The starting design was a nanobody (VHH) modelled against a polymerase nucleotidyl transferase domain-containing protein from Alphaproteobacteria.

Target sequence: MEKDAVIAKLREHEGELRAAGVQALSLFGSVARGDANEQSDVDVVVQLDDDVMGRGFDYFGSLAALKEKLEFILGKPVDIVSEPIHKPRLAKEIAKDRTLAF

Starting design: EVQLVESGGGLVQPGGSLRLSCAASGFTFSDYLIAWYRQAPGKGRELVAGINEDGTTEYADSVKGRFTISRDNAKNTLYLQMNSLRPEDTAVYYCAAFTLSGEHTGTLKDYWGQGTLVTVSS

This is the structural model for those sequences.
Amino acid sequence: MEKDAVIAKLREHEGELRAAGVQALSLFGSVARGDANEQSDVDVVVQLDDDVMGRGFDYFGSLAALKEKLEFILGKPVDIVSEPIHKPRLAKEIAKDRTLAF
Amino acid sequence: EVQLVESGGGLVQPGGSLRLSCAASGFTFSDYLIAWYRQAPGKGRELVAGINEDGTTEYADSVKGRFTISRDNAKNTLYLQMNSLRPEDTAVYYCAAFTLSGEHTGTLKDYWGQGTLVTVSS
Repeated sequence: MEKDAVIAKLREHEGELRAAGVQALSLFGSVARGDANEQSDVDVVVQLDDDVMGRGFDYFGSLAALKEKLEFILGKPVDIVSEPIHKPRLAKEIAKDRTLAF
Repeated sequence: EVQLVESGGGLVQPGGSLRLSCAASGFTFSDYLIAWYRQAPGKGRELVAGINEDGTTEYADSVKGRFTISRDNAKNTLYLQMNSLRPEDTAVYYCAAFTLSGEHTGTLKDYWGQGTLVTVSS
């Protein structure tokens, strides 16, 4: 799935995603670079509203549910990274490719 | 190859008890946040109980005092003792494991079992 098609689908569901706790969503990785193939996962980084997501195990459950929702919307496997990004190597990698969806 | 397999579900009368088990393979339980979630027909999946790496537990208010989560790291098995069962506890119960581990990633790793049905009915 091409980058512009992915962004268009995500924007179609922006209201639903914001209600689920997403304040901002960006693509990174092969889709953002434009070199994805049919087997590529869609890599997303999200800024989350802690009041909506909850704490402790509620947070992890909410994050897993958000990942499932994104996979349903896009029809492809999704890797989700939440901000703040604690691993410097990952943060640097995301910064190179990052493309805002909303 | 990570697998979580739930067992112990069934039909039970209100006020009864069940003990659920979750057998894990392909990873070491002690390195993960492990939890039970449930999903009733037509509802979203909700937390029941969780146990973190150091053994600290968390319970949903609706089950507090009635359910007990525990784990046996030597057997890679998670348990849920459910006492004083109510019809509203009827759901498919899922075992889940979580980590943000990995040297090269900060991504969520979540693993889920297939679920075991608990029906509480007269």

Numbering runs sequentially along each chain, without an antibody scheme. The nanobody sat against a largely helical surface, with its L33, A35, L47 and E58 around target F57, and its L33, F98, L100 and L108 around target F60. Binder R45 and D110 formed salt bridges with target E68 and K67, respectively. All structures were predicted, and every effect came from comparing computed interfaces rather than from measurement.

The first trial combined G50L in CDR2, where glycine grazed target F57, with F98N in CDR3, where phenylalanine packed against target F60. Predicted binding was greatly reduced. No reliable pose emerged, and either crowding at 50 or loss of the ring at 98 could have been responsible.

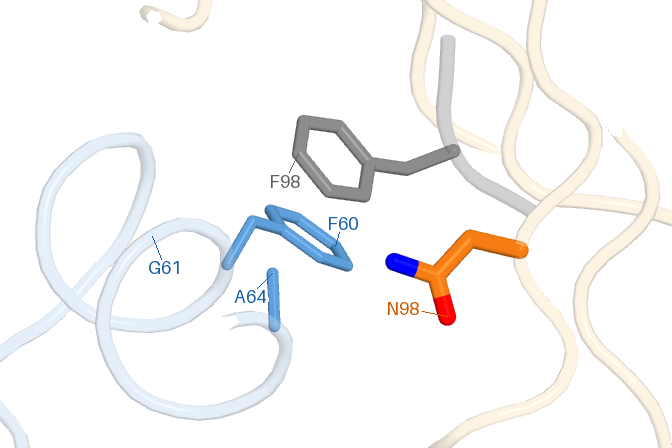
F98N near target F60, G61 and A64, with the old side chain gray, the new one orange and target residues blue. In every panel, a dashed line is a polar contact in that particular model; the text follows the consensus of the predictions, so the two can differ.

Trial 2 made G50F alone, replacing the glycine at the edge of target F57. Computed binding went down sharply. The nanobody could not be placed with confidence, perhaps because a ring at 50 competed for the space target F57 occupied.

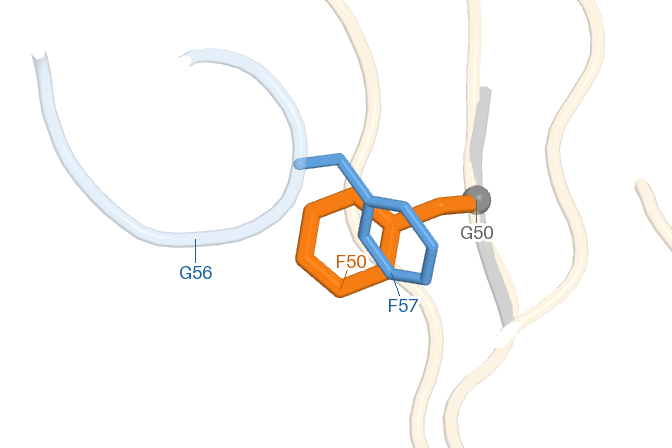
G50F beside target G56 and F57.

Trial 3 tried G50I at the same spot beside target F57. It was far inferior by the score, again without a dependable pose. Both aromatic and branched side chains had fared badly, suggesting that glycine's value lay in leaving room.

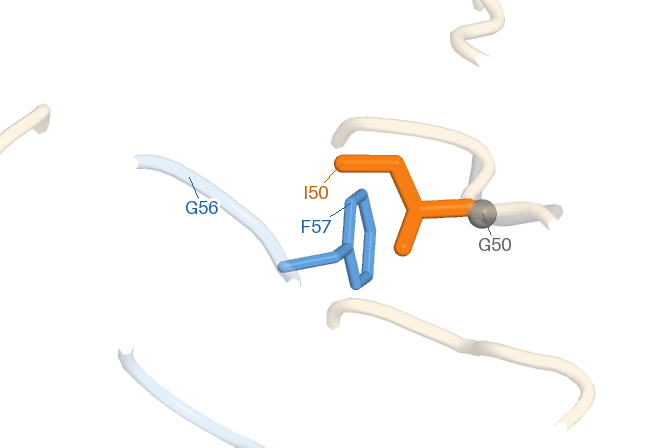
G50I beside target G56 and F57.

Trial 4 paired L100F and D110Y in CDR3. The leucine had rested on target F60, while the aspartate bridged to target K67 near the like-charged E68. The pair was predicted to impair binding. The pose was uncertain, so loss of the salt bridge was only a plausible cause.

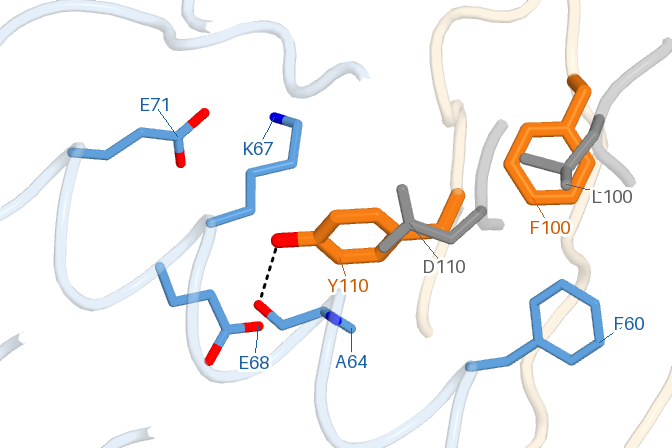
D110Y and L100F with target F60, A64, K67, E68 and E71.

In trial 5, F98Y added a hydroxyl to the ring lying against target F60. Predicted binding was much reduced. There was no trustworthy pose to inspect, but a snug, nonpolar site might have offered the hydroxyl neither room nor a hydrogen-bond partner.

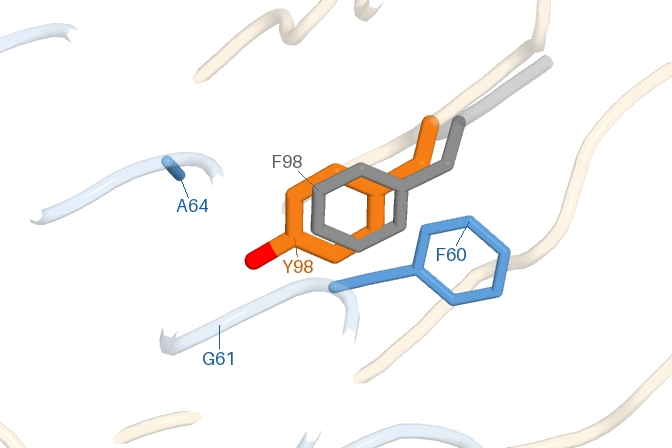
F98Y near target F60, G61 and A64.

Trial 6 made L108F in CDR3, where leucine touched target F60, L63, A64 and I80 and shared a backbone hydrogen bond with I80. Computed binding went up, and this became the current lead. Phenylalanine kept the hydrogen bond and the packing against F60, L63 and A64, probably filling that hydrophobic patch more fully.

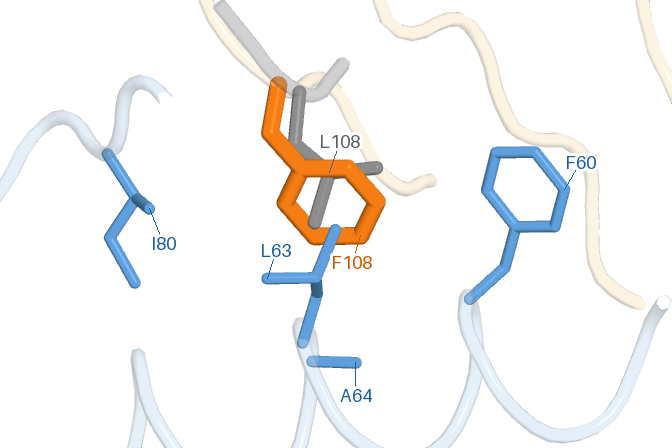
L108F among target F60, L63, A64 and I80.

Trial 7 combined F98R, L100I, T105R and F108P. The old residues at 98, 100 and 108 all met target F60, while T105 brushed target K87 and L90. The variant was far inferior to the current lead by the score and had no convincing pose. Arginine may have buried a charge, and proline lacks the amide hydrogen used in backbone pairing, but neither effect was isolated.

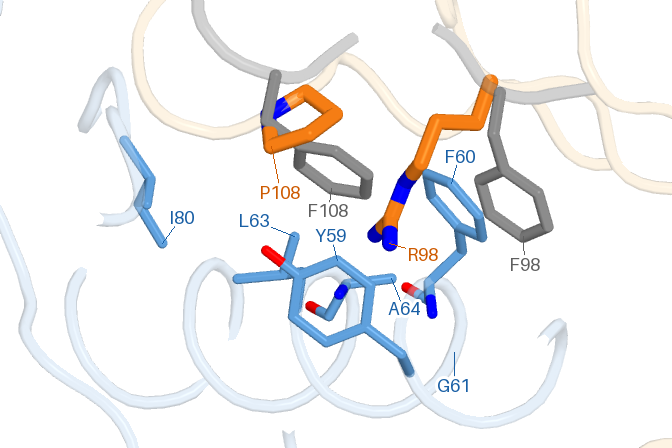
F108P and F98R with target F60, L63, A64 and I80.

Trial 8 combined L100F, H104Y, T105G and T107I in CDR3. L100 had packed against target F60 and T107 against target D79, while H104 skimmed target K87, and T105 both K87 and L90. Predicted binding was greatly improved, and all four substitutions entered the current lead. Y104 now lay against target R89, L90 and E93, the other three positions kept their partners, and binder N52 gained contact with target F57. Tyrosine's reach onto another helix was a likely contributor, though the credit belonged to the set. The presence of L100F here also cast suspicion on D110Y in trial 4.

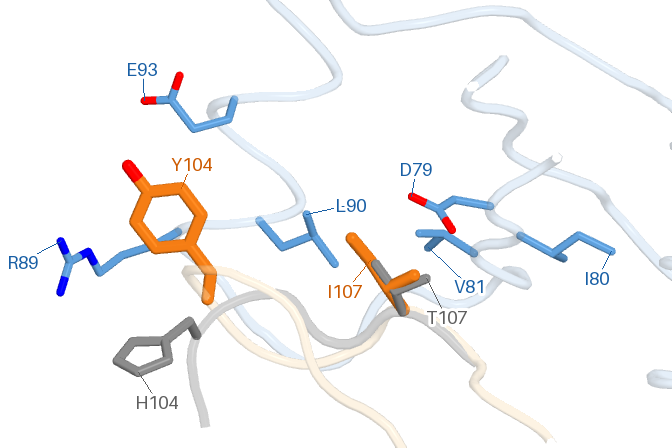
H104Y and T107I with target D79, R89, L90 and E93.

Trial 9 made K109N, replacing a CDR3 lysine that formed a salt bridge with target D79. Computed binding went down. Asparagine only grazed target K67, so the lost charge pair was the likely cost.

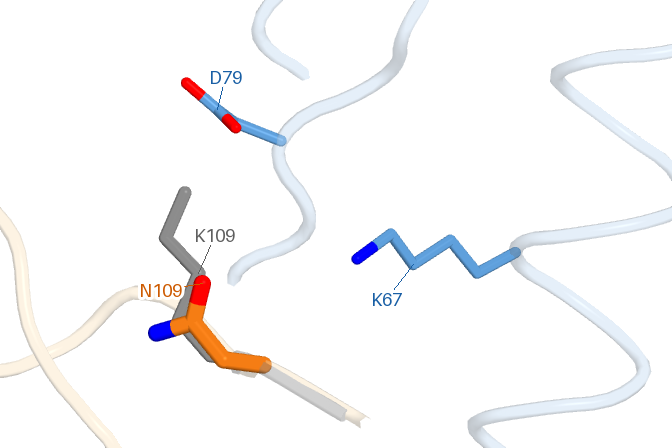
K109N with target K67 and D79.

In trial 10, I51V shortened a CDR2 residue in marginal contact with target F57. Predicted binding was essentially unchanged, and the substitution was not kept. Valine remained just as peripheral, which probably explained the tolerance, although binder N52 lost its packing against F57.

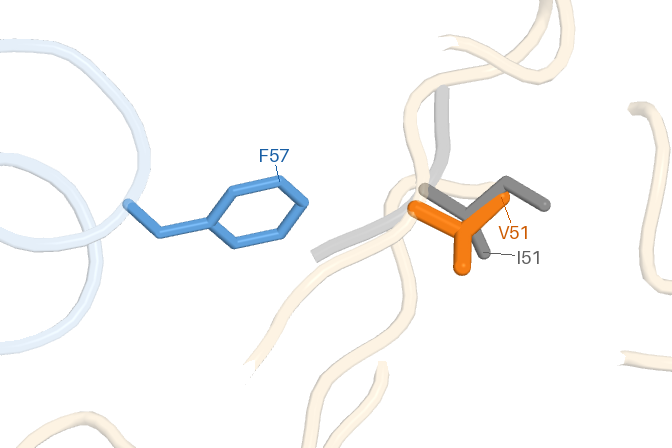
I51V near target F57.

Trial 11 combined L33I, E58D, F98V and Y104W. L33 and F98 had touched target F57 and F60, E58 had hydrogen-bonded to the F57 backbone, and Y104 had covered target R89, L90 and E93. The set was predicted to impair binding. I33 and W104 kept their partners, but binder D58 lost the hydrogen bond and V98 touched only F60. The shorter side chains may simply have lacked reach.

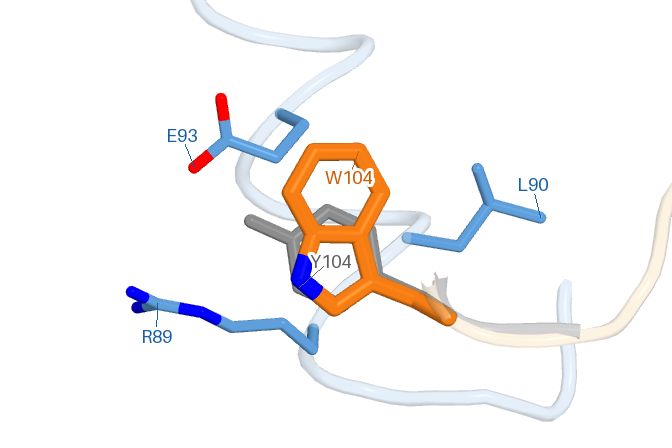
Y104W against target R89, L90 and E93.

Trial 12 paired T56I, at a CDR2 position without steady target contact, with D110V, where aspartate touched target A64 and bridged to K67. Predicted binding was reduced. I56 made no lasting contact, while V110 packed against A64 and K67, suggesting that nonpolar contact could not replace the charge pair.

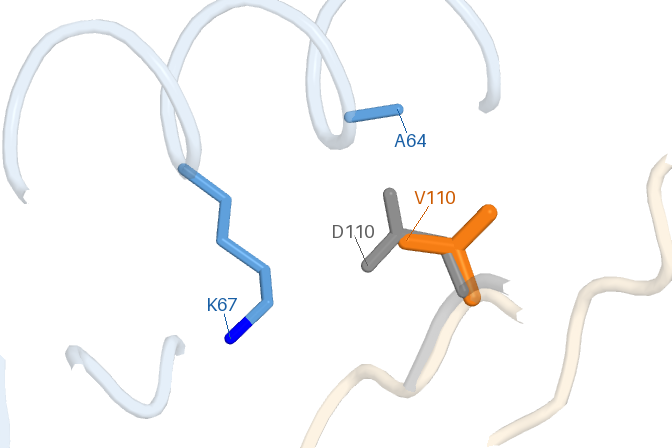
D110V with target A64 and K67.

Trial 13 made I51V, F100L, Y104K and D110G, whose old residues met target F57 (faintly), F60, the R89 helix and K67, respectively. Computed binding went down steeply. K104 left that helix and merely brushed target H86, G110 formed no salt bridge, and binder E58 lost its hydrogen bond to F57. These losses probably added up, and target R89 may have repelled the lysine.

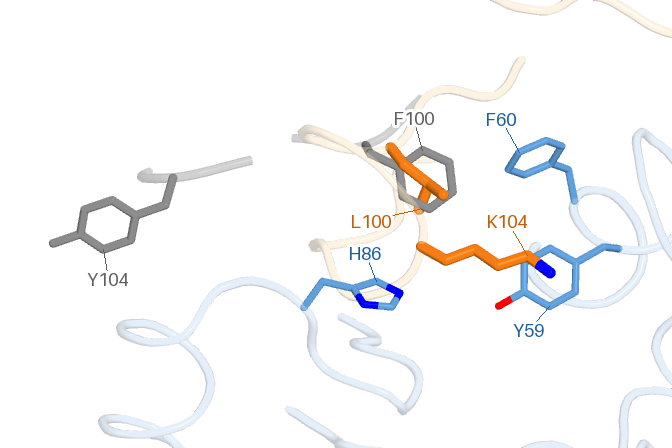
Y104K and F100L with target Y59, F60 and H86.

Trial 14 paired I34M in CDR1, where isoleucine scarcely reached target F57, with T56I, where threonine had no steady partner. The variant was superior by the score and became the current lead. M34 had no stable target contact and I56 only grazed F57, so direct contacts did not explain the gain. Binder Y37 switched a hydrogen bond from the target F57 backbone to target D58, possibly reflecting a small shift in seating.

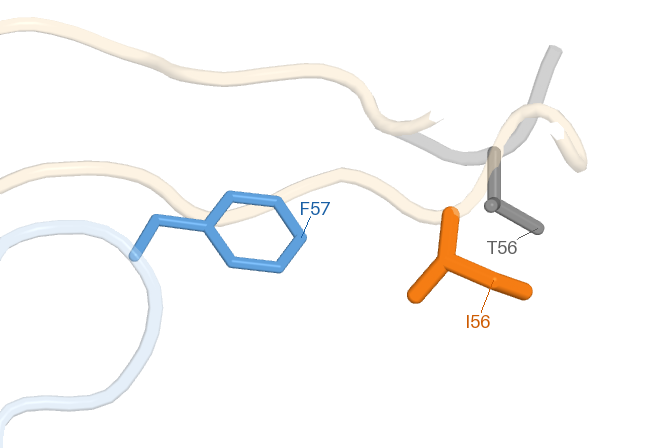
T56I near target F57.

Trial 15 combined L33R, F100Y, Y104L and I107V. On the target, L33 had touched F57 and F60, F100 had met F60 and L63, Y104 the R89 helix, and I107 D79. The set was predicted to impair binding severely. Most partners remained, but Y100 lost target L63, binder F108 lost its packing against target I80, and binder Y37 lost its bond to target D58. Placing a charge and a hydroxyl beside the target's phenylalanines may have unsettled the interface.

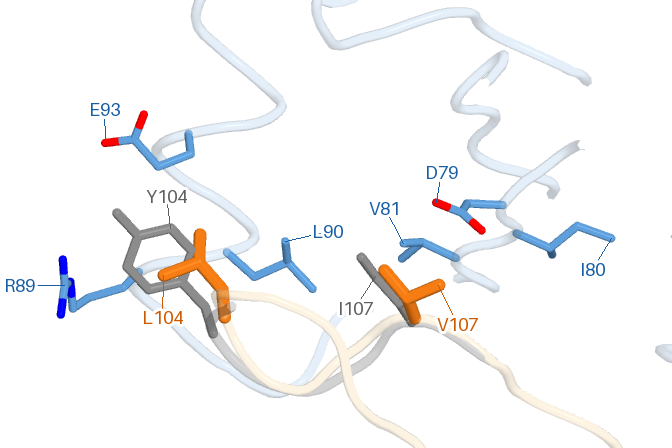
Y104L and I107V with target D79, R89, L90 and E93.

Trial 16 made I56T, S101G, G105S and D110N. I56 had grazed target F57, S101 had no steady contact, G105 skimmed target K87 and L90, and D110 bridged to target K67. Predicted binding was greatly reduced. N110 touched target A64 without the salt bridge, and binder Y37 again lost its bond to target D58. The missing charge was a plausible cause, though not an isolated one.

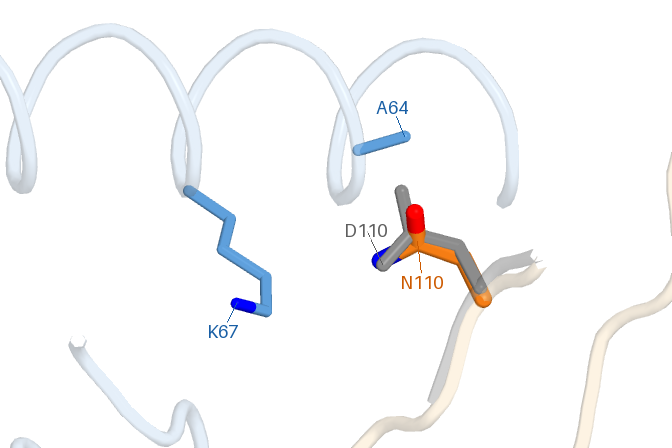
D110N with target A64 and K67.

The best design overall came from trial 14. It carried I34M, T56I, L100F, H104Y, T105G, T107I and L108F, had a confidently predicted interface, and was far superior to the start by the score.

Final design: EVQLVESGGGLVQPGGSLRLSCAASGFTFSDYLMAWYRQAPGKGRELVAGINEDGITEYADSVKGRFTISRDNAKNTLYLQMNSLRPEDTAVYYCAAFTFSGEYGGIFKDYWGQGTLVTVSS

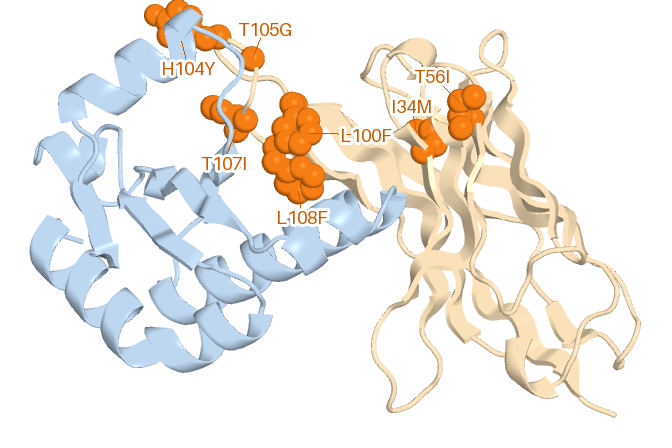
The final complex, with the target pale blue, the binder pale orange and side chains that differ from the start as orange spheres.

Against this target, the predictions favored a hydrophobic cradle for target F57 and F60, built from binder L33, L47 and phenylalanines at 98, 100 and 108. Hydrogen bonds bordered it, from binder Y37 and E58 and between the backbones of binder 108 and target I80. The predictions also favored tyrosine at 104 against target R89, L90 and E93, lysine at 109 facing target D79, and aspartate at 110 facing target K67, although 104 and 110 were only ever changed alongside other positions. They argued against bulk at 50, even an added hydroxyl at 98, and loss of either salt bridge, and against combinations that put arginine into the cradle or proline at 108.